Biochemist: The target is CoA pyrophosphatase from Pseudomonadota: MTRSVLHDPEHSHPTPGPLTPAAVLVPIIPRGEGASVLLTRRPDTMPHHAGQIAFPGGKIESGDAGPVAAALRETEEETGLSPEFAEILGCLPVHDTATGFSIVPVVARVLPGYSLSPCAVEVAEMFEAPLDFLMDAANYSVHTARWRGKLRRYHAVSYGDYFIWGATAAVLVNLRKQVYG

The starting design is a 70-residue minibinder: DEEEALKIAERVYETFGGEAWKPFARLFQKLLRDRGELDPEIFAKHIKKAGFDLTEEEVDGLFFKFITDQ

This is the structural model for those sequences.
Amino acid sequence: MTRSVLHDPEHSHPTPGPLTPAAVLVPIIPRGEGASVLLTRRPDTMPHHAGQIAFPGGKIESGDAGPVAAALRETEEETGLSPEFAEILGCLPVHDTATGFSIVPVVARVLPGYSLSPCAVEVAEMFEAPLDFLMDAANYSVHTARWRGKLRRYHAVSYGDYFIWGATAAVLVNLRKQVYG
Amino acid sequence: DEEEALKIAERVYETFGGEAWKPFARLFQKLLRDRGELDPEIFAKHIKKAGFDLTEEEVDGLFFKFITDQ
Repeated sequence: MTRSVLHDPEHSHPTPGPLTPAAVLVPIIPRGEGASVLLTRRPDTMPHHAGQIAFPGGKIESGDAGPVAAALRETEEETGLSPEFAEILGCLPVHDTATGFSIVPVVARVLPGYSLSPCAVEVAEMFEAPLDFLMDAANYSVHTARWRGKLRRYHAVSYGDYFIWGATAAVLVNLRKQVYG
Repeated sequence: DEEEALKIAERVYETFGGEAWKPFARLFQKLLRDRGELDPEIFAKHIKKAGFDLTEEEVDGLFFKFITDQ
């Protein structure tokens, strides 16, 4: 089921001060006649985003030339994917989070010959999900949380036991919109 | 209010540490995935079943932290 108007109520409220710039890589791996997307799961023990499915990425630091550089640097640190194997295809619209981040999603095609080495401190797990599955709106659902009379609605997609929601799901929805129009 | 809820969640994290935080985060995500609608009362019931004795204020704060932490 797809709703015509879905939003995160936190984005309708002013946030104090400027948002912290961040970037993520959307790594698309060609796989025979299709493609997959590389995703990570954050460690369960962290105070923020515990156990959440996320694209590799992080804050844009002063030493980064820009969001593409930041996404590649963080992806290599977290997954071991060398930047030379990431062909940049473009960026999606910036996604603002309720936690004060402004995320630039950088879409990349992963070139042959790469290898992966997950950083166990930063990544509890890496996995691939089929791109066509993630781009199929029929696989998405809306989940609702009520807190003190306020409703929050989240796009979500479940791939096997992986529950993809929040900002990650929002980026995937935007990727679909950019590709199909 | 929302700022007080986040301060309460921070104190819960400091009290229990990273390893004890794991069941709270896992439970929240499981409930969000498995149910069409989730609220602090549902969360509180499952926290108690898991063997944790949190106050209503602690559950409320923790719930707010998790729904905004995306």

How does it sit?

Structural biologist: Every structure and binding effect discussed here is computed rather than measured. The binder's helix 2 runs from target Asp44 across to Phe163 and Trp165, and the following loop pairs with the target strand at Thr144 and Arg146. Helices 1 and 4 flank target Trp147, while the tail reaches target His48 and His49.

Biochemist: What does L32F do in the first trial?

Structural biologist: It is predicted to bind better and is carried forward. In helix 2, Leu32 rests against target His143, Phe163 and Trp165. Phenylalanine keeps those contacts and the backbone hydrogen bond to His143, and also reaches target Thr144, Ala145 and Tyr154. The larger ring probably fills this aromatic patch more completely.

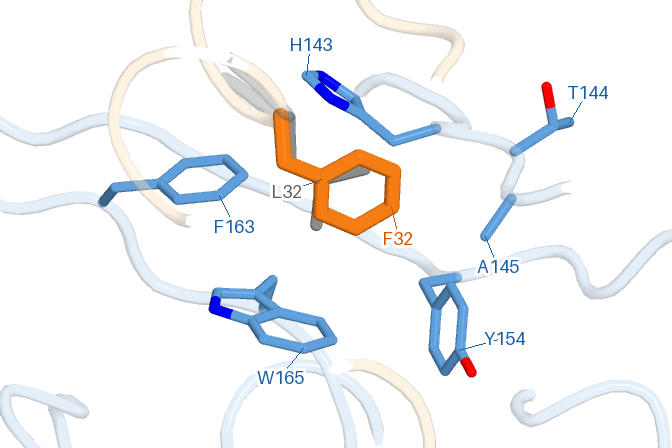
L32F among target His143, Tyr154, Phe163 and Trp165, with the old side chain gray, the new one orange and target residues blue. Here and below, any dashes link polar atoms that lie close in one sampled model; a bond that most other predictions lack is treated as absent in the text.

Biochemist: What about adding G18P+E37S?

Structural biologist: The pair is predicted to bind better, giving a new best design so far. Pro18 in helix 2 settles against target Thr45, which glycine only grazes. In the loop, Ser37 hydrogen-bonds to target Thr144, which Glu37 hardly meets in the preceding design. Either substitution could be responsible.

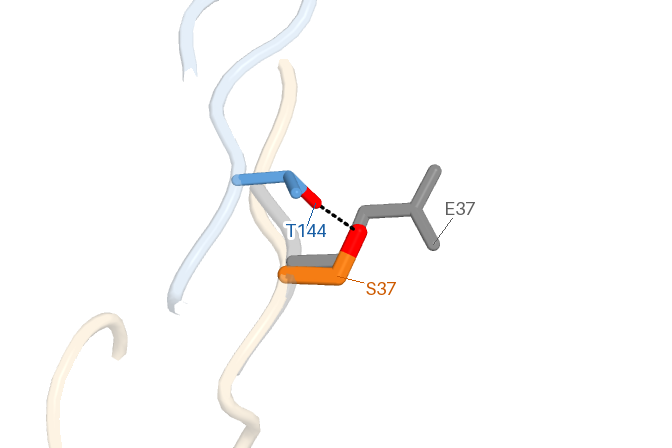
E37S beside target Thr144.

Biochemist: And T68A, in helix 4?

Structural biologist: Predicted binding is about the same, so threonine stays. Ala68 turns faint contacts with target Ala98 and Thr99 into backbone hydrogen bonds, but binder Asp69 loses contacts with target His48 and Gln52. The gains and losses may cancel.

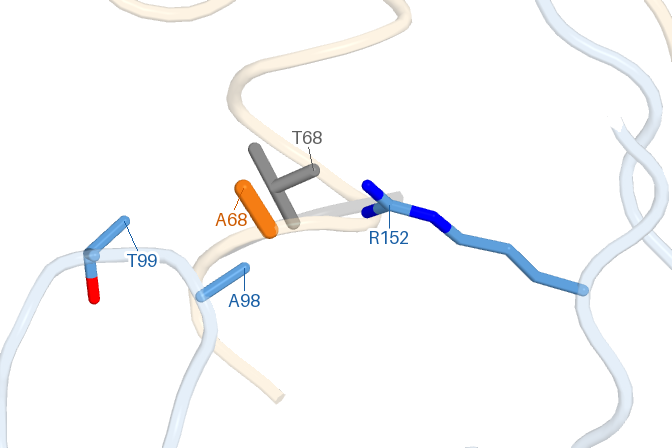
T68A with target Ala98, Thr99 and Arg152.

Biochemist: How does A25K+R26N fare?

Structural biologist: It is predicted to bind far worse. In helix 2, Ala25 fits against target Ala50, and Arg26 forms a salt bridge with target Asp44. Lys25 makes only glancing contact, Asn26 has no steady partner, and binder Trp21 loses its hold on target Met46 and Pro47. Added bulk, the lost charge pair or both may be to blame.

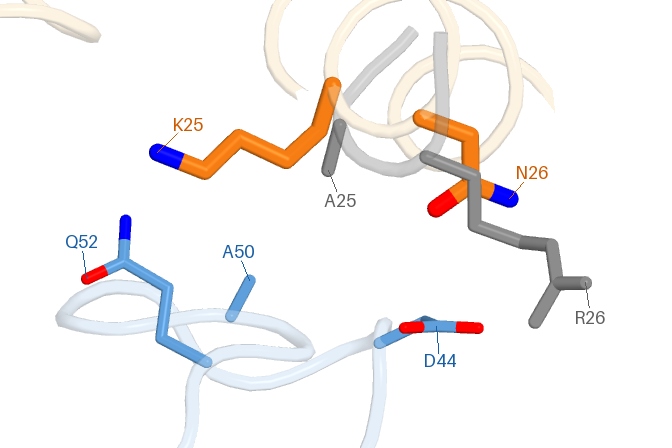
A25K+R26N near target Asp44, Ala50 and Gln52.

Biochemist: What happens with L38I?

Structural biologist: The prediction is essentially unchanged, and leucine remains. Either loop residue hydrogen-bonds to target Thr144 and Arg146 through the backbone, which may explain the tolerance. Ile38 gains contact with target Ala145 while binder Phe32 loses it.

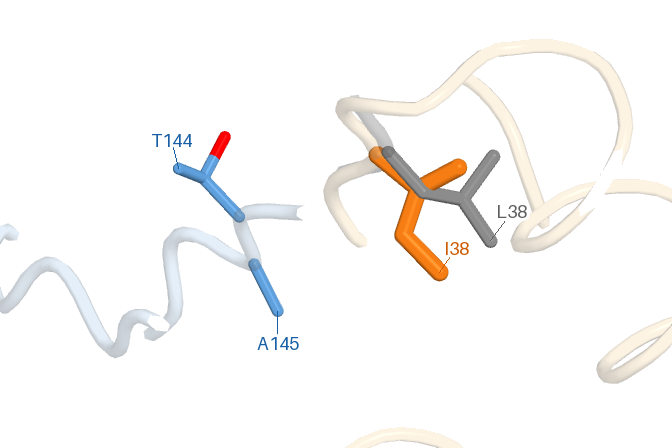
L38I alongside target Thr144 and Ala145.

Biochemist: And A25S?

Structural biologist: It is predicted to bind about as well, and is not kept. Serine trades alanine's packing against target Ala50 for a hydrogen bond to that residue's backbone. Either small side chain seems to fit.

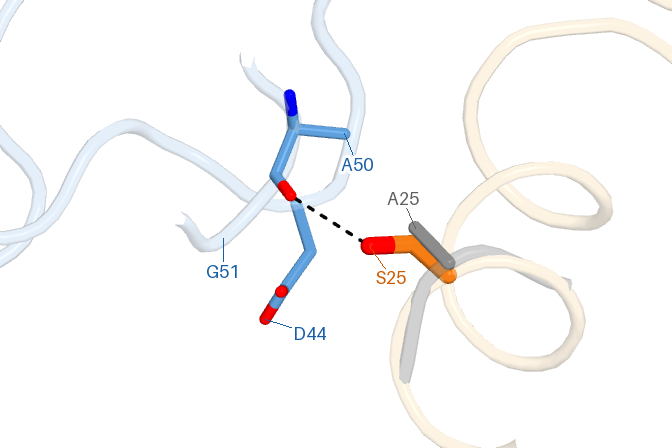
A25S near target Asp44, Ala50 and Gly51.

Biochemist: What comes of F66Y+I67L in helix 4?

Structural biologist: That design is predicted to bind worse. Either ring at 66 only skims target Gln52 and Trp165, while Leu67 keeps isoleucine's contacts and adds packing against target Tyr154. Farther away, binder Tyr13 and Trp21 lose hydrogen bonds to the backbone of target Thr45 and Met46, though other contacts form there. The local contacts don't explain the decline.

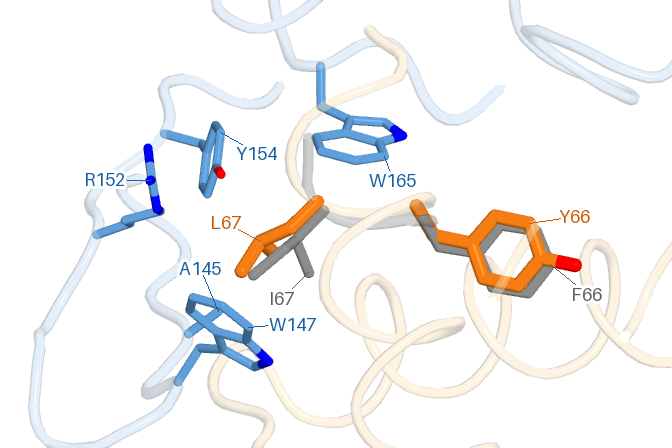
F66Y+I67L with target Ala145, Tyr154 and Trp165.

Biochemist: How about Q70E, at the binder's tip?

Structural biologist: Predicted binding holds level, so glutamine stays. Both residues lie against target Gly166 and hydrogen-bond to the backbone of Ala167, while glutamate exchanges target Tyr154 for Thr97. The tail seems able to accommodate the charge.

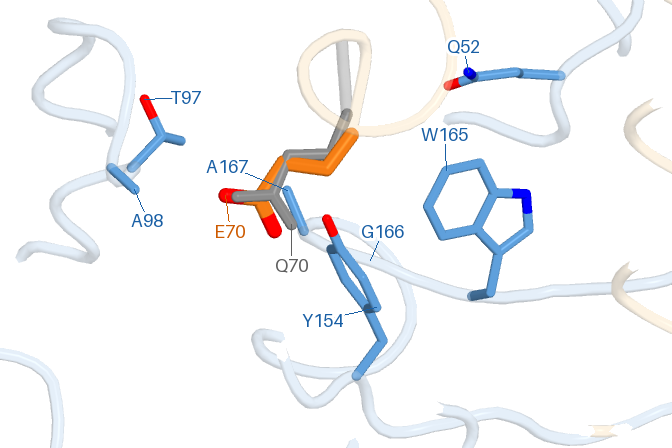
Q70E among target Thr97, Tyr154, Gly166 and Ala167.

Biochemist: What does F64A do?

Structural biologist: It is predicted to bind worse than the best design so far. This helix 4 position still touches target Trp147, but a methyl group presumably covers much less of the indole than a phenyl ring does.

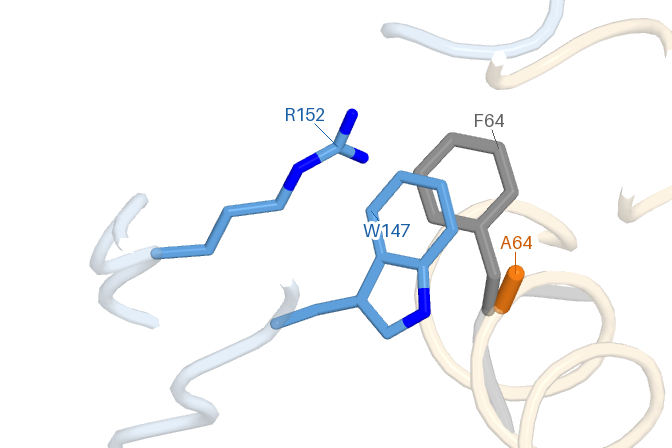
F64A beside target Trp147 and Arg152.

Biochemist: And P23D?

Structural biologist: This one is predicted to bind better and joins the best design so far. Neither residue has steady target contact. Elsewhere, binder Gln70 gains contact with target Trp165 and binder Ala25 loses target Ala50, among other shifts that offer no clear explanation. Removing a proline might let helix 2 form more comfortably.

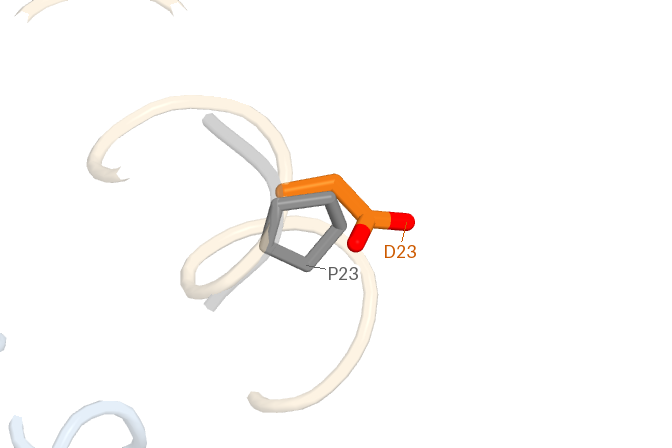
P23D, with no target residue close enough to be drawn.

Biochemist: What about E2D+P18G?

Structural biologist: There is no real change in predicted binding, and neither is adopted. In helix 1, the shorter Asp2 loses the salt bridge to target Arg152 and most contact with Trp147. Gly18 largely releases target Thr45, while binder Trp21 gains a hydrogen bond to the backbone of target Pro47. Neither Glu2 nor Pro18 therefore looks essential.

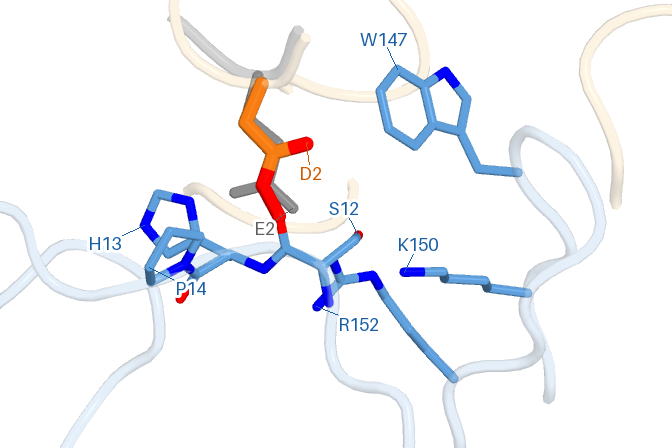
E2D near target Trp147, Lys150 and Arg152.

Biochemist: How does the D60P trial turn out?

Structural biologist: The design is predicted to bind far worse. Asp60 in helix 4 lies against target Trp147, hydrogen-bonds to it through backbone and side chain, and forms a salt bridge with target Arg148. Proline retains only a trace of contact with Trp147, and binder Glu2 and Ala5 lose that ring too. Proline lacks the carboxylate and may also distort the helix.

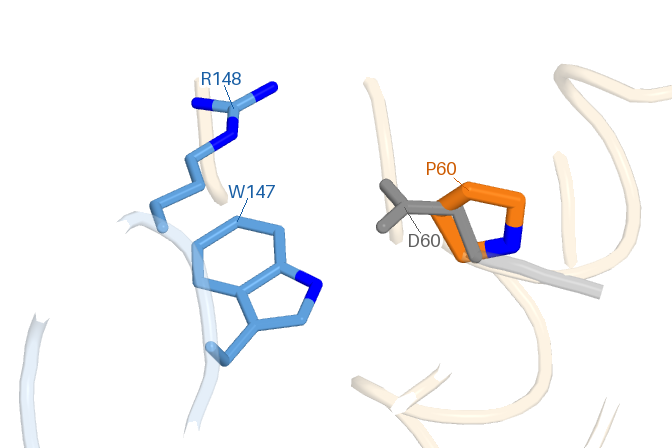
D60P beside target Trp147 and Arg148.

Biochemist: And K22H, in helix 2?

Structural biologist: It is predicted to bind much as before, so lysine stays. Histidine keeps the contact with target Asp44 and adds a hydrogen bond, perhaps only making up for the loss of lysine's positive charge near that acid.

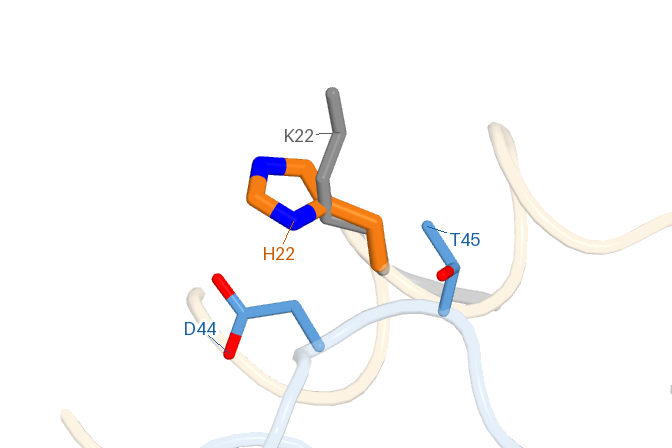
K22H with target Asp44 and Thr45.

Biochemist: What follows from D1Y+S37Y?

Structural biologist: Together they are predicted to bind worse. Binder position 1 stays marginal, brushing target Arg148. Tyr37 keeps serine's contact with target Thr144 and extends to Arg146, so the contacts don't account for the drop. Large rings may be poorly suited to one or both loop sites.

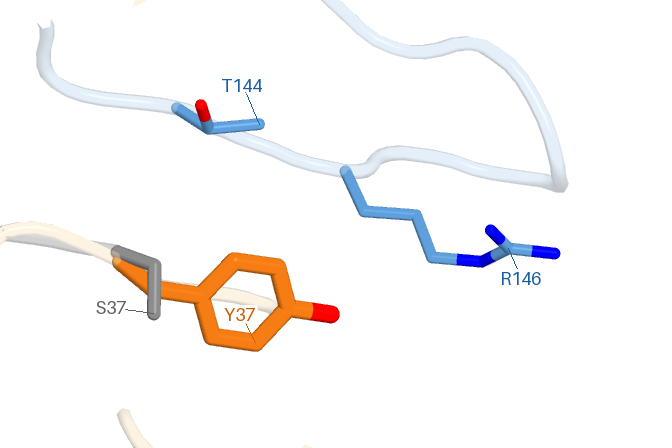
S37Y next to target Thr144 and Arg146.

Biochemist: What about Q29Y+I67L?

Structural biologist: This pair is also predicted to bind worse. In helix 2, Tyr29 gives up glutamine's hydrogen bond to the backbone of target Ala50, instead bonding to Gln52 and leaning on Trp165. Leu67 adds packing against target Tyr154 but loses Arg152. Both trials containing I67L decline, which casts suspicion on leucine without isolating it.

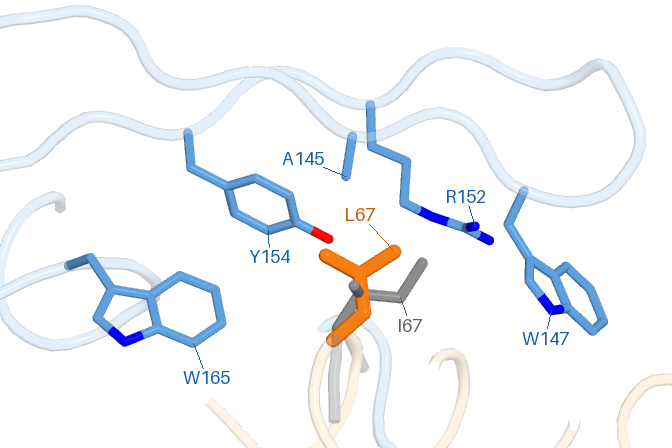
I67L among target Ala145, Arg152 and Tyr154.

Biochemist: And F32Y+F63E?

Structural biologist: It is predicted to bind far worse, and the binder cannot be placed reliably, so there are no new contacts to read. Phe32 occupies the target's aromatic patch, and Phe63 in helix 4 covers target Ala145 and Trp147. Burying a hydroxyl or a charge there is probably costly, but their effects can't be separated.

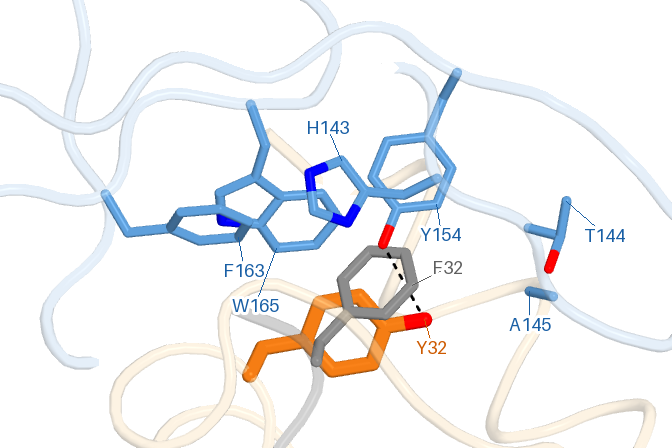
F32Y with target His143, Tyr154, Phe163 and Trp165.

Biochemist: Which design is best overall?

Structural biologist: The one carrying G18P+P23D+L32F+E37S, which is predicted to bind far better than the start and has a confidently modelled interface: DEEEALKIAERVYETFGPEAWKDFARLFQKLFRDRGSLDPEIFAKHIKKAGFDLTEEEVDGLFFKFITDQ

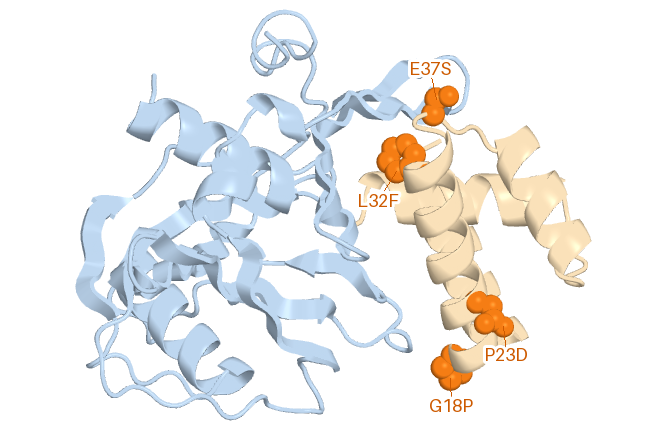
The whole final complex, with the target pale blue, the binder pale orange and the side chains of G18P+P23D+L32F+E37S as orange spheres.

Biochemist: So what does this target want from a binder?

Structural biologist: The predictions favor phenylalanine at binder position 32, against target Tyr154, Phe163 and Trp165. Around target Trp147, they favor a large hydrophobic ring at 64, probably another at 63, and aspartate at 60, which also pairs with target Arg148. Helix 2 does well with aspartate rather than proline at 23, a small residue at 25 and arginine at 26 facing target Asp44. Keeping binder Gln29, Ser37 and Ile67 looks sensible, though the evidence for these, as for Arg26 and Phe63, comes from paired substitutions. Binder positions 22, 38, 68 and 70 tolerate the replacements tried.

The predictions argue against proline at 60 and alanine at 64 and, less separably, against bulk at 25, losing the charge at 26, and putting polar groups at 32 and 63.